An exposed beta strand poses a mixed chemical problem: its backbone offers hydrogen bonds, while its side chains present both charges and greasy surfaces. Here such a strand belongs to a bacteriophage protein, the target, and a 93-residue minibinder meets it with a strand and a helix. All structures and binding effects are computed estimates, untested by experiment.

Target sequence: MELVRKTRKEFLDLYRMGAFTCVVATQDEVTKSWRLFALNKKGIAVFIEKARGGIREWAGLNYVADFCAAMGIRRWEVHMPGVKSQK

Starting binder: GEDEYEANPFMPPLPLYERRIRRLIRRIADFLLRRPQPGVEHFRIRINFDFGEKLGKVRLIRIFKDGEEEEFEIENEEELEKVLEKFEEEEEQ

The two are predicted to dock like this:
Amino acid sequence: MELVRKTRKEFLDLYRMGAFTCVVATQDEVTKSWRLFALNKKGIAVFIEKARGGIREWAGLNYVADFCAAMGIRRWEVHMPGVKSQK
Amino acid sequence: GEDEYEANPFMPPLPLYERRIRRLIRRIADFLLRRPQPGVEHFRIRINFDFGEKLGKVRLIRIFKDGEEEEFEIENEEELEKVLEKFEEEEEQ
Repeated sequence: MELVRKTRKEFLDLYRMGAFTCVVATQDEVTKSWRLFALNKKGIAVFIEKARGGIREWAGLNYVADFCAAMGIRRWEVHMPGVKSQK
Repeated sequence: GEDEYEANPFMPPLPLYERRIRRLIRRIADFLLRRPQPGVEHFRIRINFDFGEKLGKVRLIRIFKDGEEEEFEIENEEELEKVLEKFEEEEEQ
């Protein structure tokens, strides 16, 4: 599976153009930070790049929800495992 | 002006009536992070915010390892409490 990074503006432009099939929030098990990504029609995962480089993360889901609301992302999902990997 | 307003996630024209939904999402996620469910492969929390509706919609989907799915539509705190209580009761079995 290939992943791609886009700036916030590029991500939102793609979203508004209908380029994504879904928008998903998931938590990094190590850092506990949340990431937001979208899948395009080819199944490529598109993440949001920070201005300083690296993938944008949020400390809590409420901040992700605030971001989505503010940016006009109306449909999104949170994916979580039934049992977290502890190893 | 207006550029500041748009660039800042800002004075919340939508978030006041949407804050309850954000709180529901956080509570569901926090519960699930603390309470593993071994028979469950994963959860999906689907969030829809339609401007034509007064509140966004939150659905919790539980996908079991055998492929079965169970869906809960959660519109308010009372409905959330019932779902969480169900999960807690299952955990104590």

Each candidate makes replacements in the running best, initially this starting binder. Residues belong to the binder unless marked as the target's.

Q: Arg22, on the helix, touches target Ala65 and forms a salt bridge with target Asp66; Arg44, on the strand, touches target His79. Claim: R22M+R44P is predicted to improve binding. Agree or disagree?

A: Disagree; predicted binding is far worse. No reliable bound arrangement emerges. Losing the salt bridge and forcing proline into a strand could both contribute.

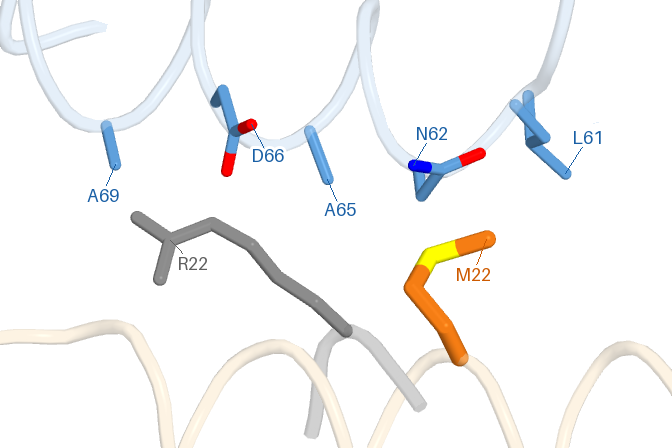
R22M near target Ala65 and Asp66, with the old side chain gray, the new orange and target residues blue. Here and below, any dashes link polar atoms that lie close in one sampled model; the description keeps to bonds found in a majority of the models.

Q: Ile45 and Ile47 pair along the strand with target Val78 and Trp76. What is the binding consequence of I45L+I47F?

A: Reduced binding is predicted. Backbone pairing survives and both side chains add contacts, but helix residues Ile25 and Ala29 lose target Trp76 and Met80. The reshaped strand may crowd the helix away.

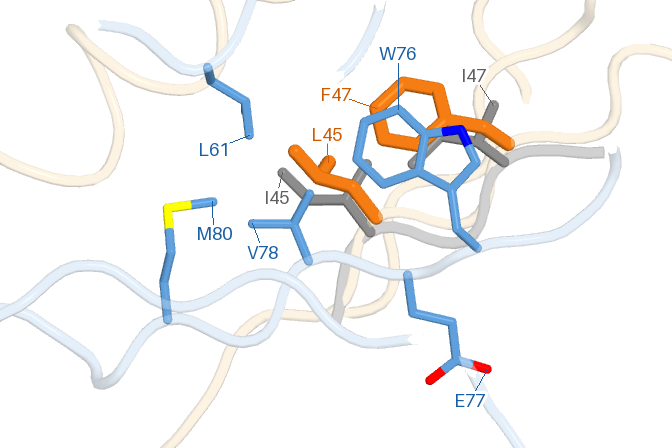
I45L+I47F beside target Trp76, Val78 and Met80.

Q: Helix residue Leu32 rests against target Met80, which strand residue His42 only grazes. True or false: L32K+H42Q weakens predicted binding.

A: True, it is modelled as weaker. Gln42 remains peripheral, while Lys32 and Ala29 lose target Met80. A charged lysine probably suits that greasy surface poorly.

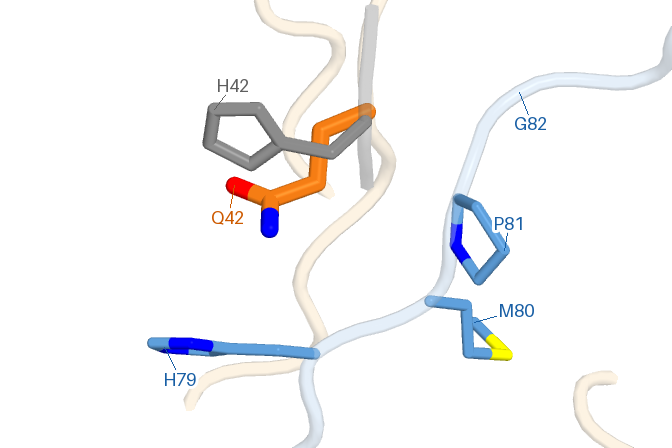
H42Q near target His79, Met80, Pro81 and Gly82.

Q: Loop residues Pro36 and Phe51 touch target Val83 and Arg74, respectively. Is P36A+F51E an upgrade or a downgrade?

A: Neither; a predicted sideways move. Both contacts fade, suggesting that they contribute little.

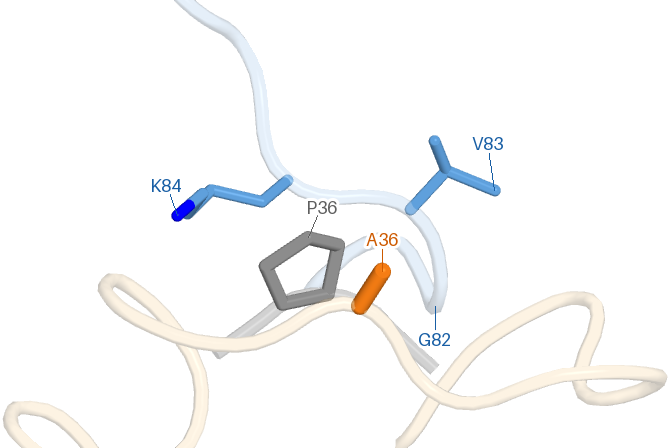
P36A near target Gly82, Val83 and Lys84.

Q: Helix residue Arg26 hydrogen-bonds to target Asn62, and loop residue Gln37 to target Gly82. Claim: R26Q+Q37H should bind better than the running best. Agree or disagree?

A: Disagree; predicted binding is about equal. Gln26 bonds to the backbone of target Asn62, while His37 loses the loop's backbone bond, which seems dispensable here.

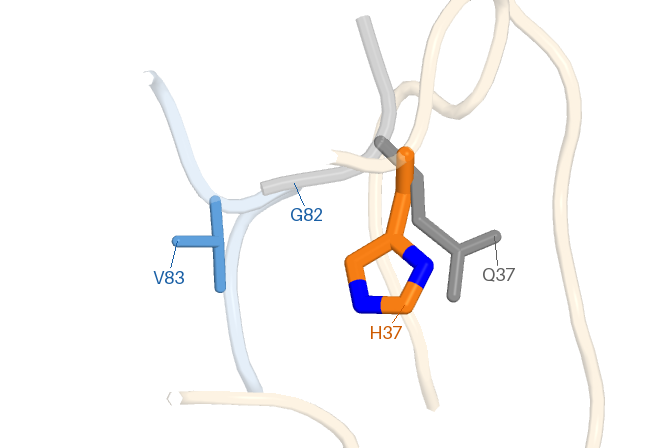
Q37H beside target Gly82 and Val83.

Q: Helix residue Ile25 touches target Leu61 and Trp76; strand residue Arg46 forms a salt bridge with target Glu77. How does I25T+R46V affect binding?

A: Enhanced binding is predicted, making this the running best. Thr25 makes little contact, Val46 lies against target Glu77, and Arg44 takes over the salt bridge. Valine's preference for strands may help, though neither replacement is tested alone.

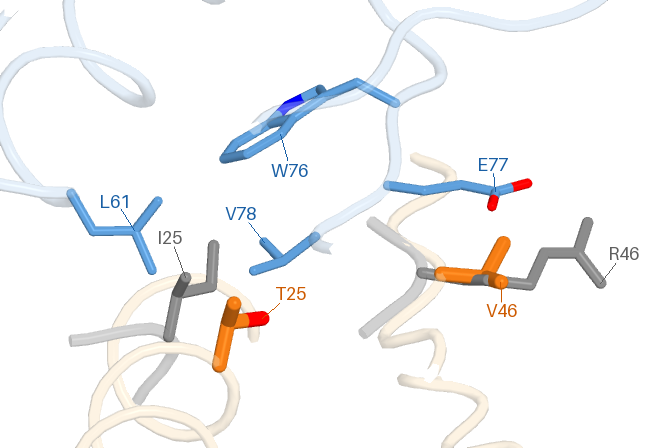
I25T+R46V with target Leu61, Trp76 and Glu77.

Q: Pro36 now only brushes target Gly82 and Val83; strand residue Phe43 pairs with target Met80 and covers target Gly82. True or false: P36K+F43Q weakens predicted binding.

A: True, and the computed loss is large. Gln43 keeps the backbone pairing, but the binder shifts, Gln37 and Val40 release target Gly82, and Arg59 nears the similarly charged target Arg75. This wider rearrangement may be responsible.

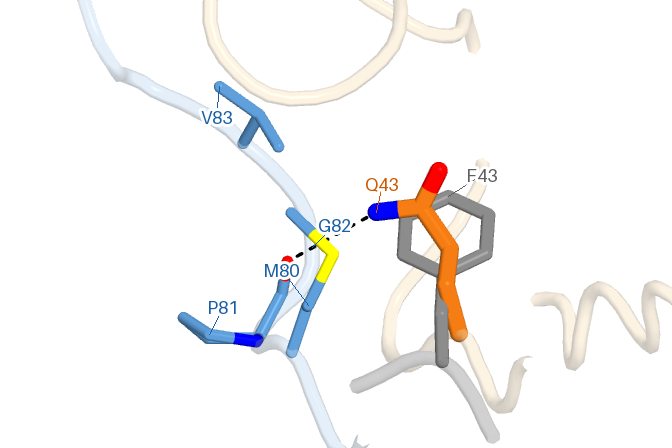
F43Q beside target Met80, Pro81 and Gly82.

Q: Phe43 lies over target Gly82, and strand residue Asn48 against target Arg75. Is F43S+N48Y an upgrade or a downgrade?

A: A large predicted downgrade. Tyr48 adds a hydrogen bond to target Arg74, but positions 37, 40 and 43 lose target Gly82. Serine may be too small to support this end of the interface.

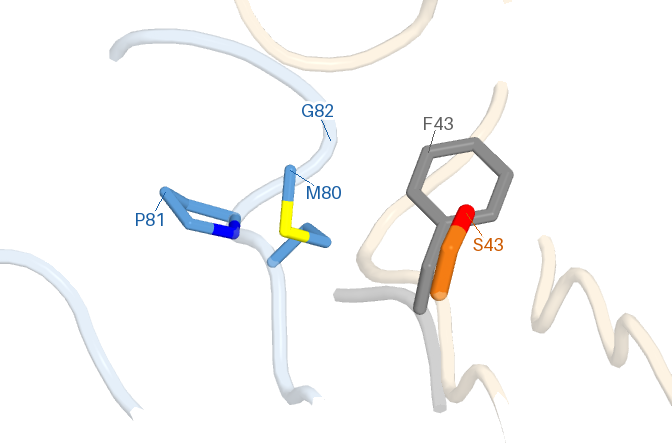
F43S near target Met80, Pro81 and Gly82.

Q: Helix residue Ala29 touches target Met80, and Val46 touches target Glu77. Claim: A29L+V46I improves modelled binding. Agree or disagree?

A: Disagree; it is predicted to bind worse. Ile46 additionally reaches target Arg75, Leu29 switches to target Leu61, and Asp50 loses its salt bridge to target Arg75. Leucine may be too bulky where alanine fits.

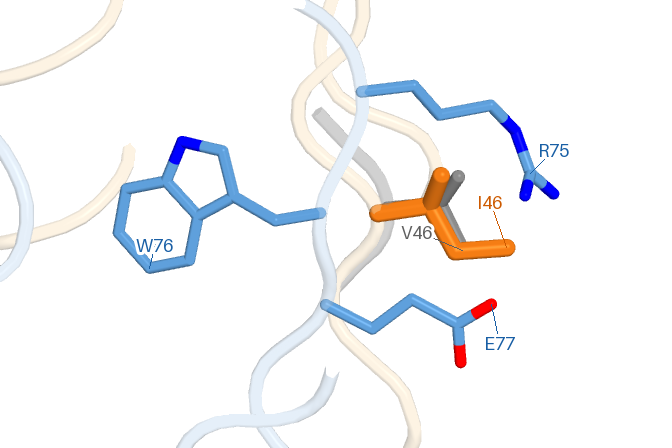
V46I beside target Arg75, Trp76 and Glu77.

Q: Gln37 and strand residue Phe49 make backbone hydrogen bonds to target Gly82 and Arg74, respectively. What does Q37N+F49P do to binding?

A: It reduces predicted binding. Asn37 loses steady contact, and Pro49 touches target Arg74 without hydrogen-bonding. Proline lacks a backbone NH, so it probably frays the strand pairing.

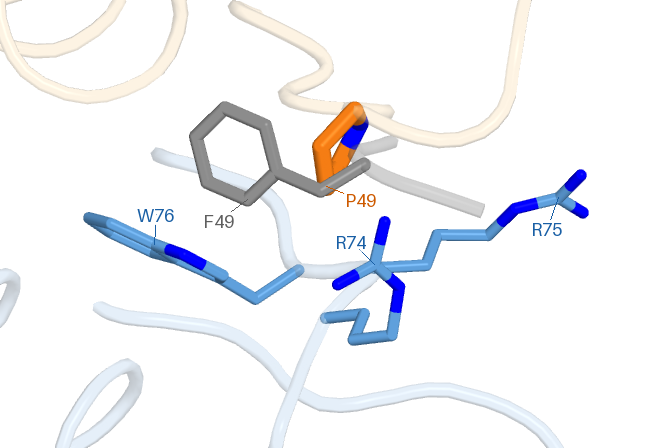
F49P near target Arg74, Arg75 and Trp76.

Q: Arg26 now just skims target Asn62, while Val46 rests on target Glu77. True or false: R26W+V46N makes a weaker binder in the model.

A: True; it is predicted to be far weaker. Trp26 finds no lasting partner, and although Asn46 still touches target Glu77, Arg44 loses its salt bridge there. Asparagine's poor strand preference may contribute.

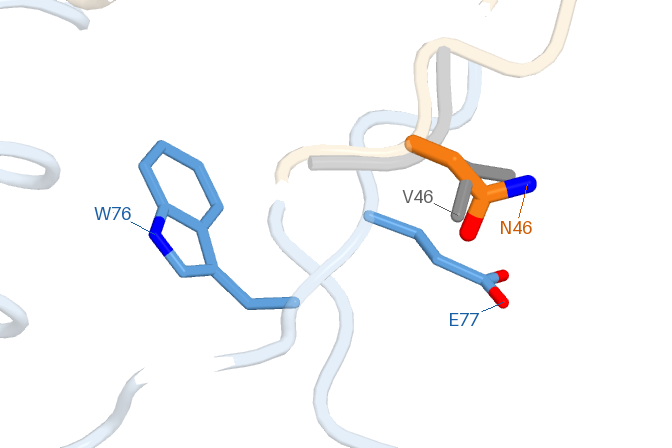
V46N beside target Trp76 and Glu77.

Q: Ala29 meets target Met80, while Phe49 both bonds to and leans on target Arg74. Is A29L+F49I an upgrade or a downgrade?

A: A predicted downgrade. Ile49 keeps only the backbone pairing, Leu29 hardly reaches the target, and the binder shifts. Crowding at position 29 is again plausible, though not isolated.

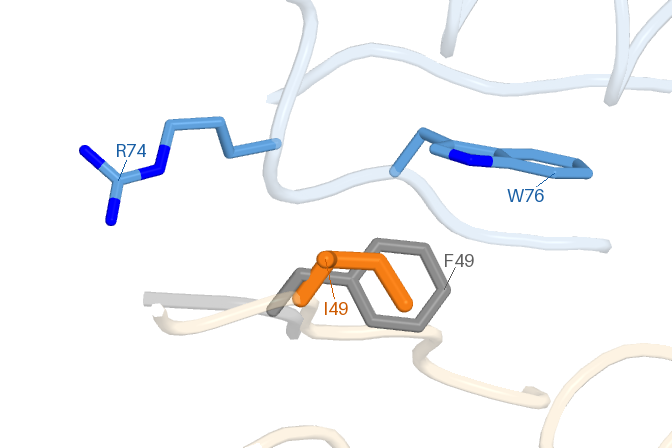
F49I near target Arg74 and Trp76.

Q: Terminal Gly1 has no stable target contact; helix residue Glu18 forms a salt bridge with target Arg74. Claim: G1N+E18V is expected to bind better than the running best. Agree or disagree?

A: Agree; predicted binding improves, and this becomes the running best. Asn1 stays free and Val18 only grazes target Ala69, but Arg22 and Arg26 settle against target Asn62. Giving up the salt bridge may let the helix seat better.

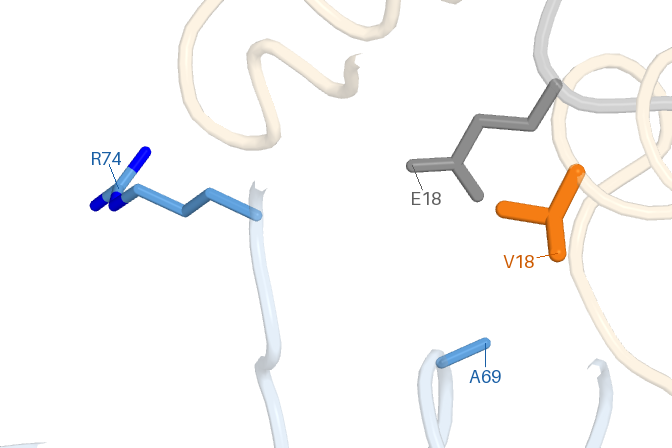
E18V with target Ala69 and Arg74.

Q: Strand residues Glu41 and Phe43 pair with target Gly82 and Met80. What is the binding consequence of E41V+F43N?

A: Predicted binding is essentially unaltered. Backbone pairing persists and Asn43 lies against target Met80, while Gln37 and Val40 release target Gly82. An aromatic ring is apparently not essential here, and those loop losses alone cannot explain the earlier glutamine and serine results.

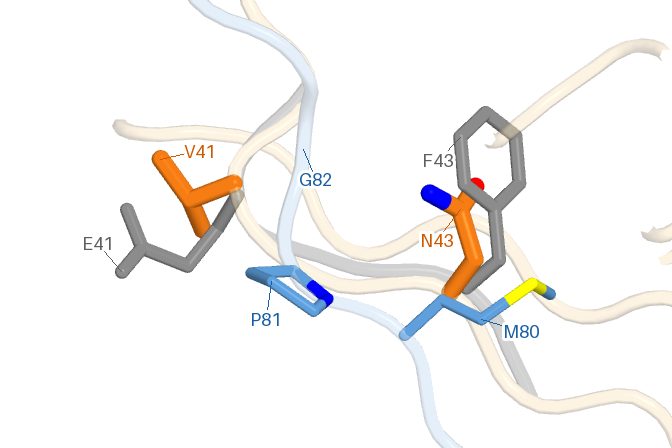
E41V+F43N beside target Met80, Pro81 and Gly82.

Q: Ala7, in the first helix, has no regular target partner; Arg26 touches target Asn62. True or false: A7E+R26K weakens predicted binding.

A: False; computed binding barely shifts. Glu7 stays unengaged and Lys26 keeps the contact, presumably because lysine resembles arginine in reach and charge.

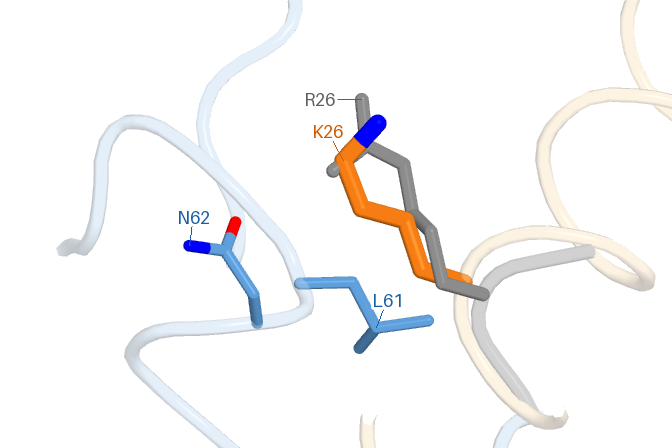
R26K near target Leu61 and Asn62.

Q: Helix residue Leu33 touches target Met80, and Asn48 touches target Arg75. Is L33V+N48H an upgrade or a downgrade?

A: Neither, by prediction. Val33 preserves the greasy contact, while His48 only brushes target Arg74 and Arg75, suggesting that close packing there matters little.

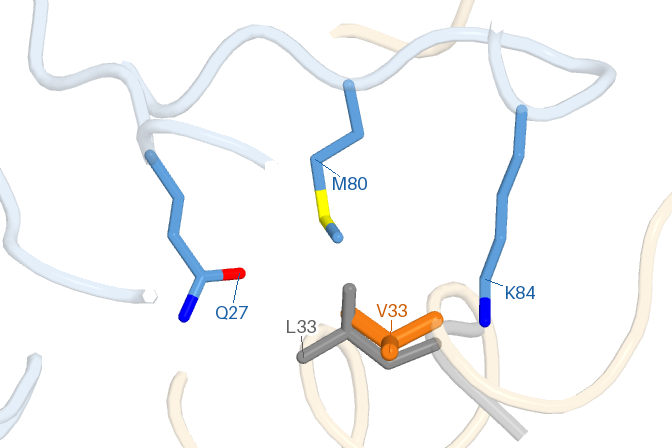
L33V with target Gln27, Met80 and Lys84.

Q: Leu33 rests on target Met80; Arg44 bridges to target Glu77, touches target His79 and sits near target Arg75. Claim: L33H+R44K improves predicted binding. Agree or disagree?

A: Disagree; it is modelled as about equal. His33 keeps its contact and adds a hydrogen bond to target Gln27. Lys44 loses both the salt bridge and the nearby like charge, so gains and losses may cancel.

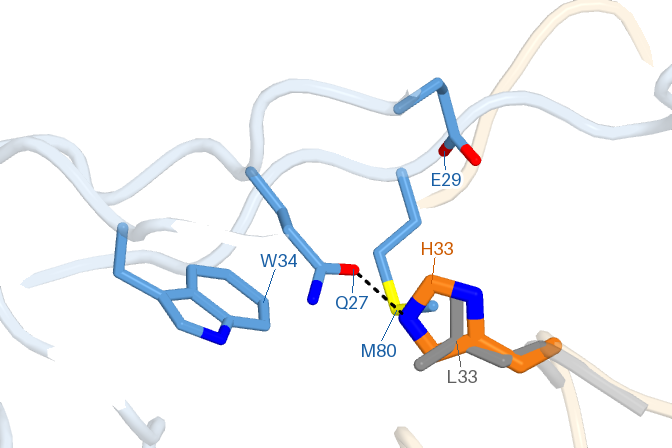
L33H near target Gln27, Trp34 and Met80.

The overall best carries G1N+E18V+I25T+R46V. It is predicted to bind far better than the start, with a confidently modelled interface.

Final binder: NEDEYEANPFMPPLPLYVRRIRRLTRRIADFLLRRPQPGVEHFRIVINFDFGEKLGKVRLIRIFKDGEEEEFEIENEEELEKVLEKFEEEEEQ

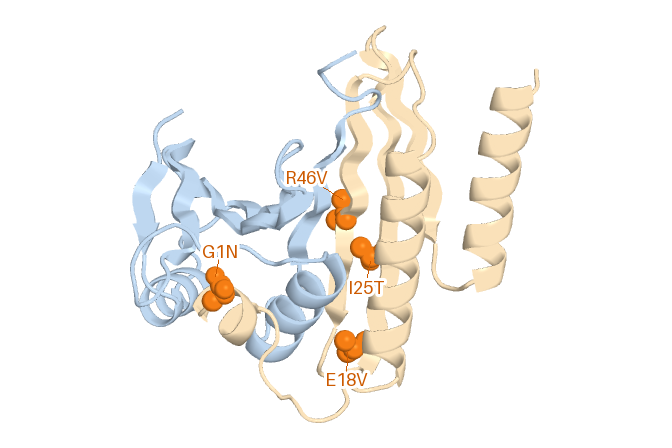
The final complex, with the target pale blue, the binder pale orange and side chains that differ from the start as orange spheres.

The predictions favor a binder strand whose backbone at positions 41, 43, 45, 47 and 49 pairs with target Gly82, Met80, Val78, Trp76 and Arg74. They favor beta-branched side chains at its center, Ile45, Val46 and Ile47, with Arg44 able to reach target Glu77. On the helix, they favor small Ala29 and hydrophobic Leu32 against target Met80, and positive Arg22 beside target Asp66. Smaller residues at 18 and 25 accompany the gains, while positions 33, 36 and 51 appear more forgiving.

Because replacements come in pairs, individual blame remains an inference. Still, the predictions argue against proline in the strand, bulk at 29, charge at 32, and Trp26 combined with Asn46. Phenylalanine is the safer choice at 43, although asparagine is tolerated alongside Val41.